Client: A tyrosine on one loop of my target lies against the framework of my nanobody. The target is a DUF982 domain-containing protein from the Rhizobium/Agrobacterium group, possibly just one domain of it.

Target: MTTSELKVAVRPLHVEIDGVGRYRQVFSVDDLAALLLGGGWPQSAKADPAFHRALATSLDAMELYIDPETAREAFVRAAHAAGMHVLPDDMAEMRKAG

Starting nanobody: EVQLVESGGGLVQAGGSLRLFCAASGFTFSNYAMAWLRQAPGKRREWVALITSDGDTYYADSVKDRFTISRDNAKNTVSLQMNSLKPEDTAIYFCARFEGGRPALWGQGTQVTVSS

Predicted structure:
Amino acid sequence: MTTSELKVAVRPLHVEIDGVGRYRQVFSVDDLAALLLGGGWPQSAKADPAFHRALATSLDAMELYIDPETAREAFVRAAHAAGMHVLPDDMAEMRKAG
Amino acid sequence: EVQLVESGGGLVQAGGSLRLFCAASGFTFSNYAMAWLRQAPGKRREWVALITSDGDTYYADSVKDRFTISRDNAKNTVSLQMNSLKPEDTAIYFCARFEGGRPALWGQGTQVTVSS
């Protein structure tokens, strides 16, 4: 049984949540949920079903009910729906644009 | 002293309803996301429902449309209305305060037992 003191790691990412070109690093499913529940997540984006999916999978992953990679994938989709880039996930697309 | 105290648990027949309450004290309740989690014998703890400081609600798939989380910031309480209860809902239910994206403070829990 996973306690609240244990953090479940995710494959690291940086999400563009602190302004254009300003990224915050994520190492755990706790970090994913903290960003989703935090004041920096755009309020209009919280209505998107991708947001709910990201939050639900992060909470399930904290207790090891699902693979943390599933939570990470859902988070990336929620970030994209909110208009945020994710590194390294978006690097190929960003190279094409620039 | 920061405390969360759950109440309202008990024995109920399948198909029945029950309302749980969580009384919070010792902190600025309205600033925190709050959740109900549960743990059945022999199983890992699982989240059930979450309510943000702004009042937005989220539910685990297993309880969606049967359970309703609510908060009363004036009374510092969180409630869980549980309808259409099933034997698999049998568990100890915990009220939790979220910090940094995870449940970080919990009460002692209240037992819910659903008999067939």

What surrounds that tyrosine, with both chains numbered sequentially?

Consultant: Every structure and outcome here is computed, and none comes from an assay. The tyrosine is target Y65, which meets binder R44, R45 and E46. The rest of the site is mostly helical. Binder W47, L50, Y58 and F98 cover a largely hydrophobic patch including target L37, F51, L55 and L59, while binder R102 forms a salt bridge with target D30.

Client: Binder N31 in CDR1 has no steady target contact, and G100 in CDR3 grazes target D30 and A34. After N31S/G100N, does the nanobody bind more or less avidly?

Consultant: More avidly, the predictions suggest, so this becomes the working design. S31 stays off the target and N100 grazes the same pair. The contacts don't explain the gain, and neither mutation can be credited alone.

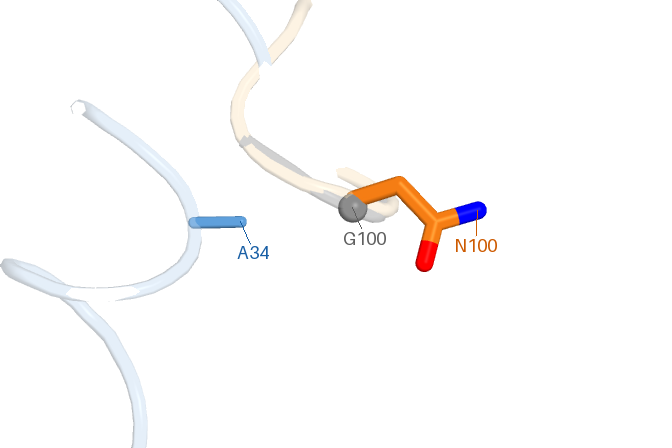
G100N beside target A34, with old side chains in gray, new ones in orange and target residues in blue. These views use one predicted model apiece and draw its polar contacts as dashes; only those that persist from model to model count as bonds in the text.

Client: In CDR2, binder D54 brushes target Q43 and D56 hydrogen-bonds to it. Which direction does affinity move with D54T/D56T?

Consultant: Sharply downward in the prediction, and the variant has no reliable docking position. Losing the hydrogen bond, or two negative charges near target K46, could be responsible. We keep both aspartates.

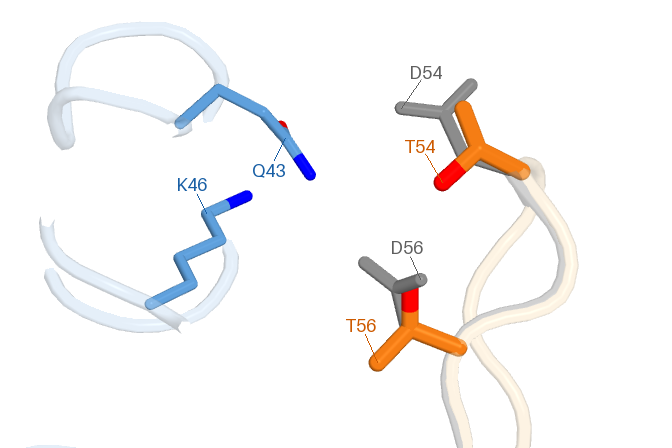
D54T/D56T laid onto the earlier design's pose, with target Q43 and K46.

Client: Binder G101 in CDR3 lightly touches target D30, A33, A34, L59 and M62. Would G101V be an upgrade for binding?

Consultant: No, a large predicted downgrade, with no dependable pose. Glycine lets the loop lie close against the helices, and a branched side chain probably doesn't fit. The loop may also need glycine's backbone freedom.

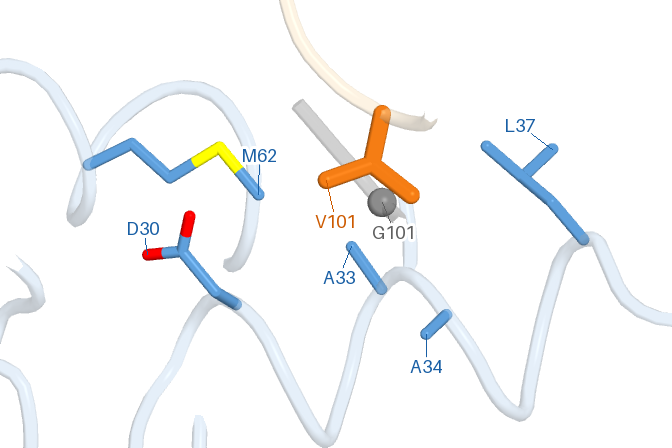
G101V among target D30, A33, A34, L37 and M62.

Client: The binder's own A33, in CDR1, makes no lasting contact. Before I put A33P on the order sheet, does it hurt binding?

Consultant: No, it is predicted to help, and it joins the working design. P33 makes no lasting contact either, so the effect looks indirect. Proline restricts the backbone and might hold the neighboring loops in a useful shape.

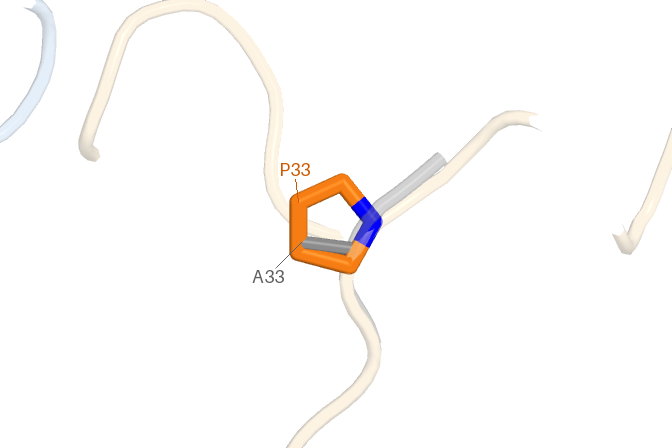
A33P in the binder, with no target residue close enough to draw.

Client: Besides its salt bridge to target D30, binder R102 rests on target M62. Is the R102S variant a worse binder than the working design?

Consultant: No, its computed binding is about the same, and we keep arginine. Serine hydrogen-bonds to D30 and still meets M62, while binder R45 gains packing against target E63. A hydrogen bond can apparently stand in for the salt bridge.

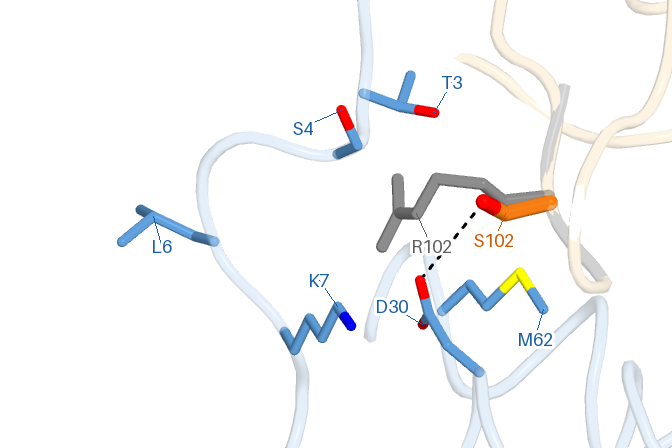
R102S with target T3, S4, L6, K7, D30 and M62.

Client: Binder N100 only skims target D30 and A34. Does N100F make binding more or less avid?

Consultant: Apparently neither; predicted binding looks unchanged, so N100 stays. Phenylalanine skims the same residues, suggesting that there is room for a ring but no pocket to reward it.

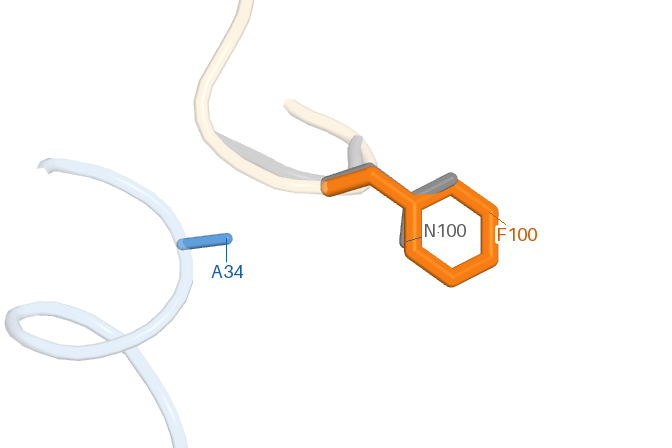
N100F next to target A34.

Client: Y59A/N100V changes that position again, along with binder Y59 in CDR2, which brushes target H52. Which way does affinity go?

Consultant: Steeply downward, as modelled. A59 gains a backbone hydrogen bond to H52, and V100 keeps the same faint contacts, so the contacts don't account for the drop. Y59 may support the binder's fold, or valine's branching may strain CDR3.

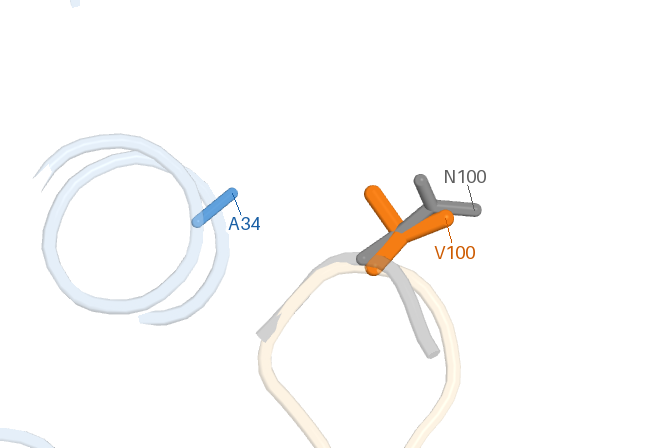
N100V, one mutation of the pair, next to target A34.

Client: Suppose someone swapped in G101V/L105K, both in CDR3. Binder G101 now grazes target L37 as well as its earlier neighbors, and L105 has no steady contact. Is that an upgrade?

Consultant: No, the predictions show a severe downgrade and no trustworthy pose. G101V did that alone, so we learn little about L105K except that it offers no rescue.

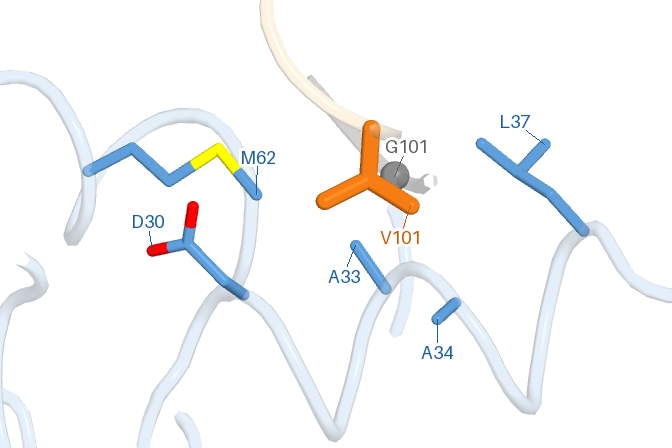
G101V from the G101V/L105K variant, with target D30, A33, A34, L37 and M62.

Client: Binder Y58 in CDR2 lies against target F51, H52 and L55. If I order Y58F, does it hurt binding?

Consultant: Yes, predicted binding suffers. Phenylalanine packs against the same residues, so the loss points to the missing hydroxyl. It may suit the polar edge of this patch, although no specific hydrogen bond shows up to confirm that.

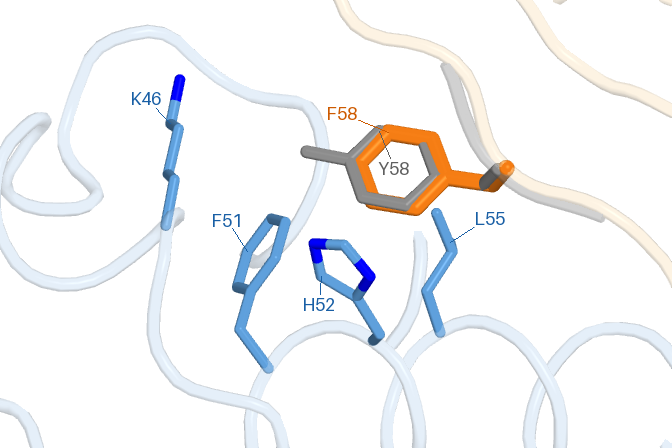
Y58F with target K46, F51, H52 and L55.

Client: Y58L/R102M replaces both that ring and the arginine that meets target D30 and M62. Does it bind worse than the working design?

Consultant: Yes, far worse by prediction, and the pose shifts. L58 touches target H52, L55 and A56 but misses F51. M102 rests on D30 without a salt bridge, and binder R44 loses its packing on target L64. Losing both the aromatic contact and a polar partner for D30 probably matters, though their shares are unclear.

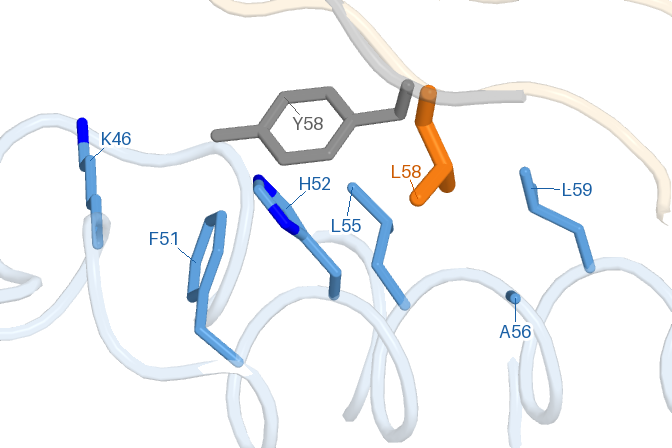
Y58L with target K46, F51, H52, L55, A56 and L59.

Client: Binder D56 now only brushes target Q43, and G101 still sits close to the helices. After D56L/G101V, is binding more or less avid?

Consultant: Much less avid, it seems from the modelling, which finds no convincing placement. The valine is enough to explain that, so the effect of D56L remains unknown.

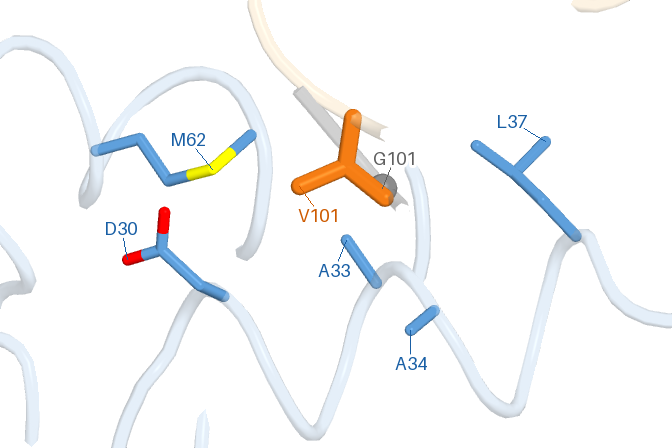
G101V from the D56L/G101V variant, with target D30, A33, A34, L37 and M62.

Client: In CDR3, binder R102 holds target D30 and M62, and P103 just reaches M62. Where does affinity move with R102K/P103Y?

Consultant: Downward, according to the prediction. Lysine pairs with target E5 instead of D30, and Y103 packs against target M62 and E63. Binder L37, L50 and F98 gain packing too. However, binder R44 loses hydrogen bonds to target E63 and Y65, and binder W47 loses its bond to target D60. The extra packing seems not to repay those polar losses.

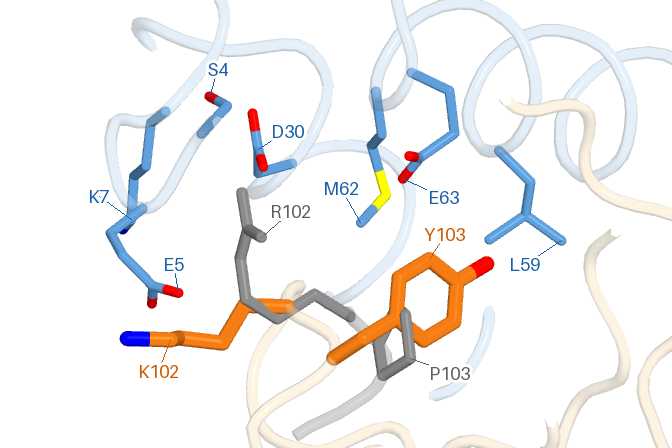
R102K/P103Y with target S4, E5, K7, D30, L59, M62 and E63.

Client: Binder T52 in CDR2 grazes target L37, and N100 grazes target D30 and A34. Would T52Y/N100M be an upgrade?

Consultant: No, a major computed downgrade, without a credible pose. Position 100 accepts phenylalanine, so I suspect the tyrosine crowds the surface around L37, but this variant doesn't isolate it.

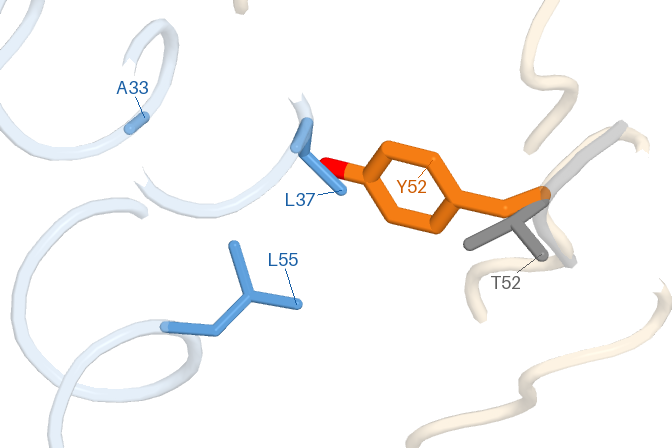
T52Y laid onto the earlier design's pose, with target A33, L37 and L55.

Client: In CDR3, binder F98 covers target L37 and L59, while A104 has no steady contact. Before I order F98L/A104Q, does it hurt binding?

Consultant: Yes, it is expected to hurt badly. L98 scarcely reaches L37 and loses L59, while Q104 merely brushes target M1. The ring's span across both leucines is probably what is missed, though the glutamine could contribute.

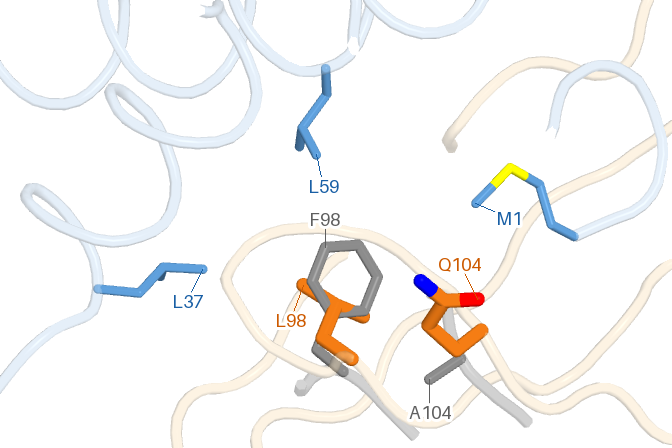
F98L/A104Q with target M1, L37 and L59.

Client: R102N/P103T again replaces the binder's salt bridge to target D30 and both residues' contacts with target M62. Is it worse than the working design?

Consultant: Yes, much worse in the predictions. N102 only skims target K7 and D30, and T103 has no lasting contact. Since serine is tolerated at 102, lost charge alone is an unlikely cause. Letting go of D30 and M62, perhaps as the loop loosens without proline, fits better.

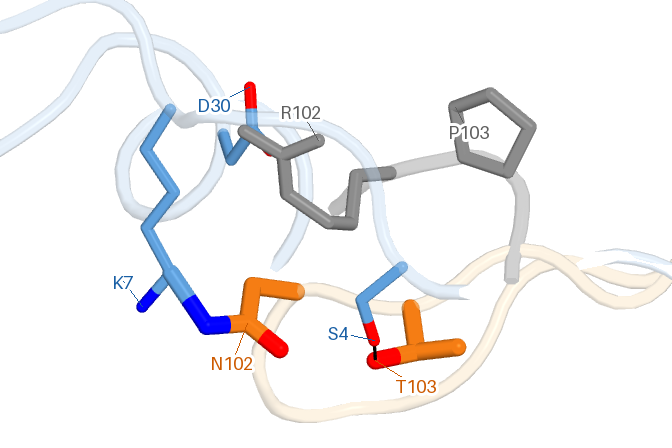
R102N/P103T with target S4, K7 and D30, the old binder laid onto the new pose.

Client: With binder P103 lightly touching target M62 and A104 off the target, does P103E/A104L make binding more or less avid?

Consultant: Far less avid, the modelling suggests. L104 packs against target M1 and T3, and binder W47, F98 and L105 pick up contacts. But E103 sits near the like-charged target E63, and F98 leaves target L59. Repulsion and a rearranged loop plausibly outweigh the gains.

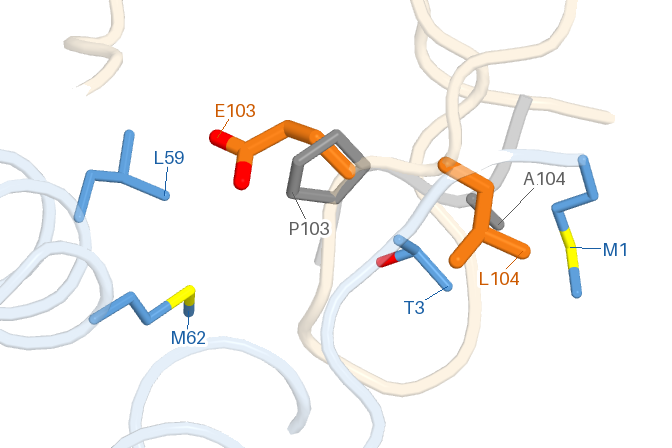
P103E/A104L with target M1, T3, L59 and M62.

Client: Back in CDR2, binder T52 brushes target L37, and D54 brushes target Q43. Which direction does affinity move with T52D/D54E?

Consultant: Upward, by prediction, making this the working design. D52 lightly touches target K46, and E54 stays by Q43. Extra negative charge near the lysine may help, but the contacts are faint and the two mutations can't be separated.

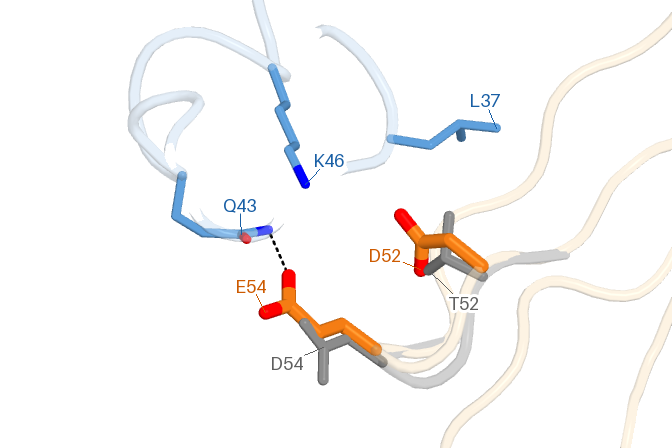
T52D/D54E with target L37, Q43 and K46.

Client: Which design comes out best overall?

Consultant: That one, carrying N31S/A33P/T52D/D54E/G100N. It has a confidently modelled interface and is predicted to bind far better than the starting nanobody.

Final sequence: EVQLVESGGGLVQAGGSLRLFCAASGFTFSSYPMAWLRQAPGKRREWVALIDSEGDTYYADSVKDRFTISRDNAKNTVSLQMNSLKPEDTAIYFCARFENGRPALWGQGTQVTVSS

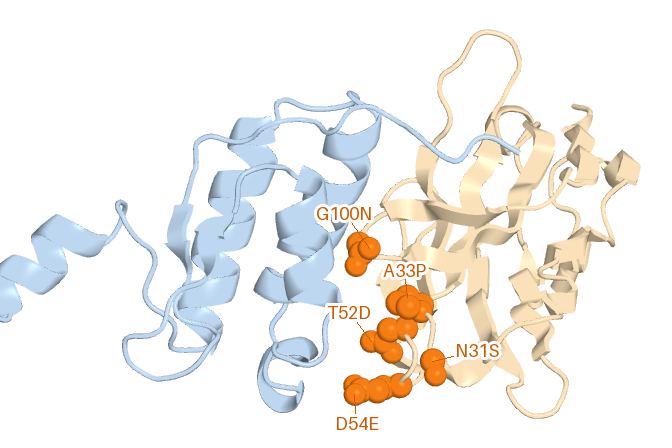
The whole final complex, with the target in pale blue, the binder in pale orange and side chains that differ from the start as orange spheres.

Client: So what does this target want from a binder?

Consultant: The predictions favor an aromatic core on the helices: binder Y58, hydroxyl included, on target F51, H52 and L55, and binder F98 across target L37 and L59. Binder W47 and L50 complete that packing, with W47 also hydrogen-bonding to target D60. Binder R44, R45 and E46 hold target E63 through Y65, although no variant changes these or W47 and L50.

Around that core, they favor glycine at binder 101, arginine or serine at 102 to engage target D30, and acidic residues at binder 52, 54 and 56 facing target Q43 and K46. Proline at binder 33 appears to help indirectly, and every variant replacing P103 does worse, though always alongside another mutation. They argue against valine at 101 and, less certainly, against bulk at 52, smaller side chains at 58 or 98, and negative charge beside target E63.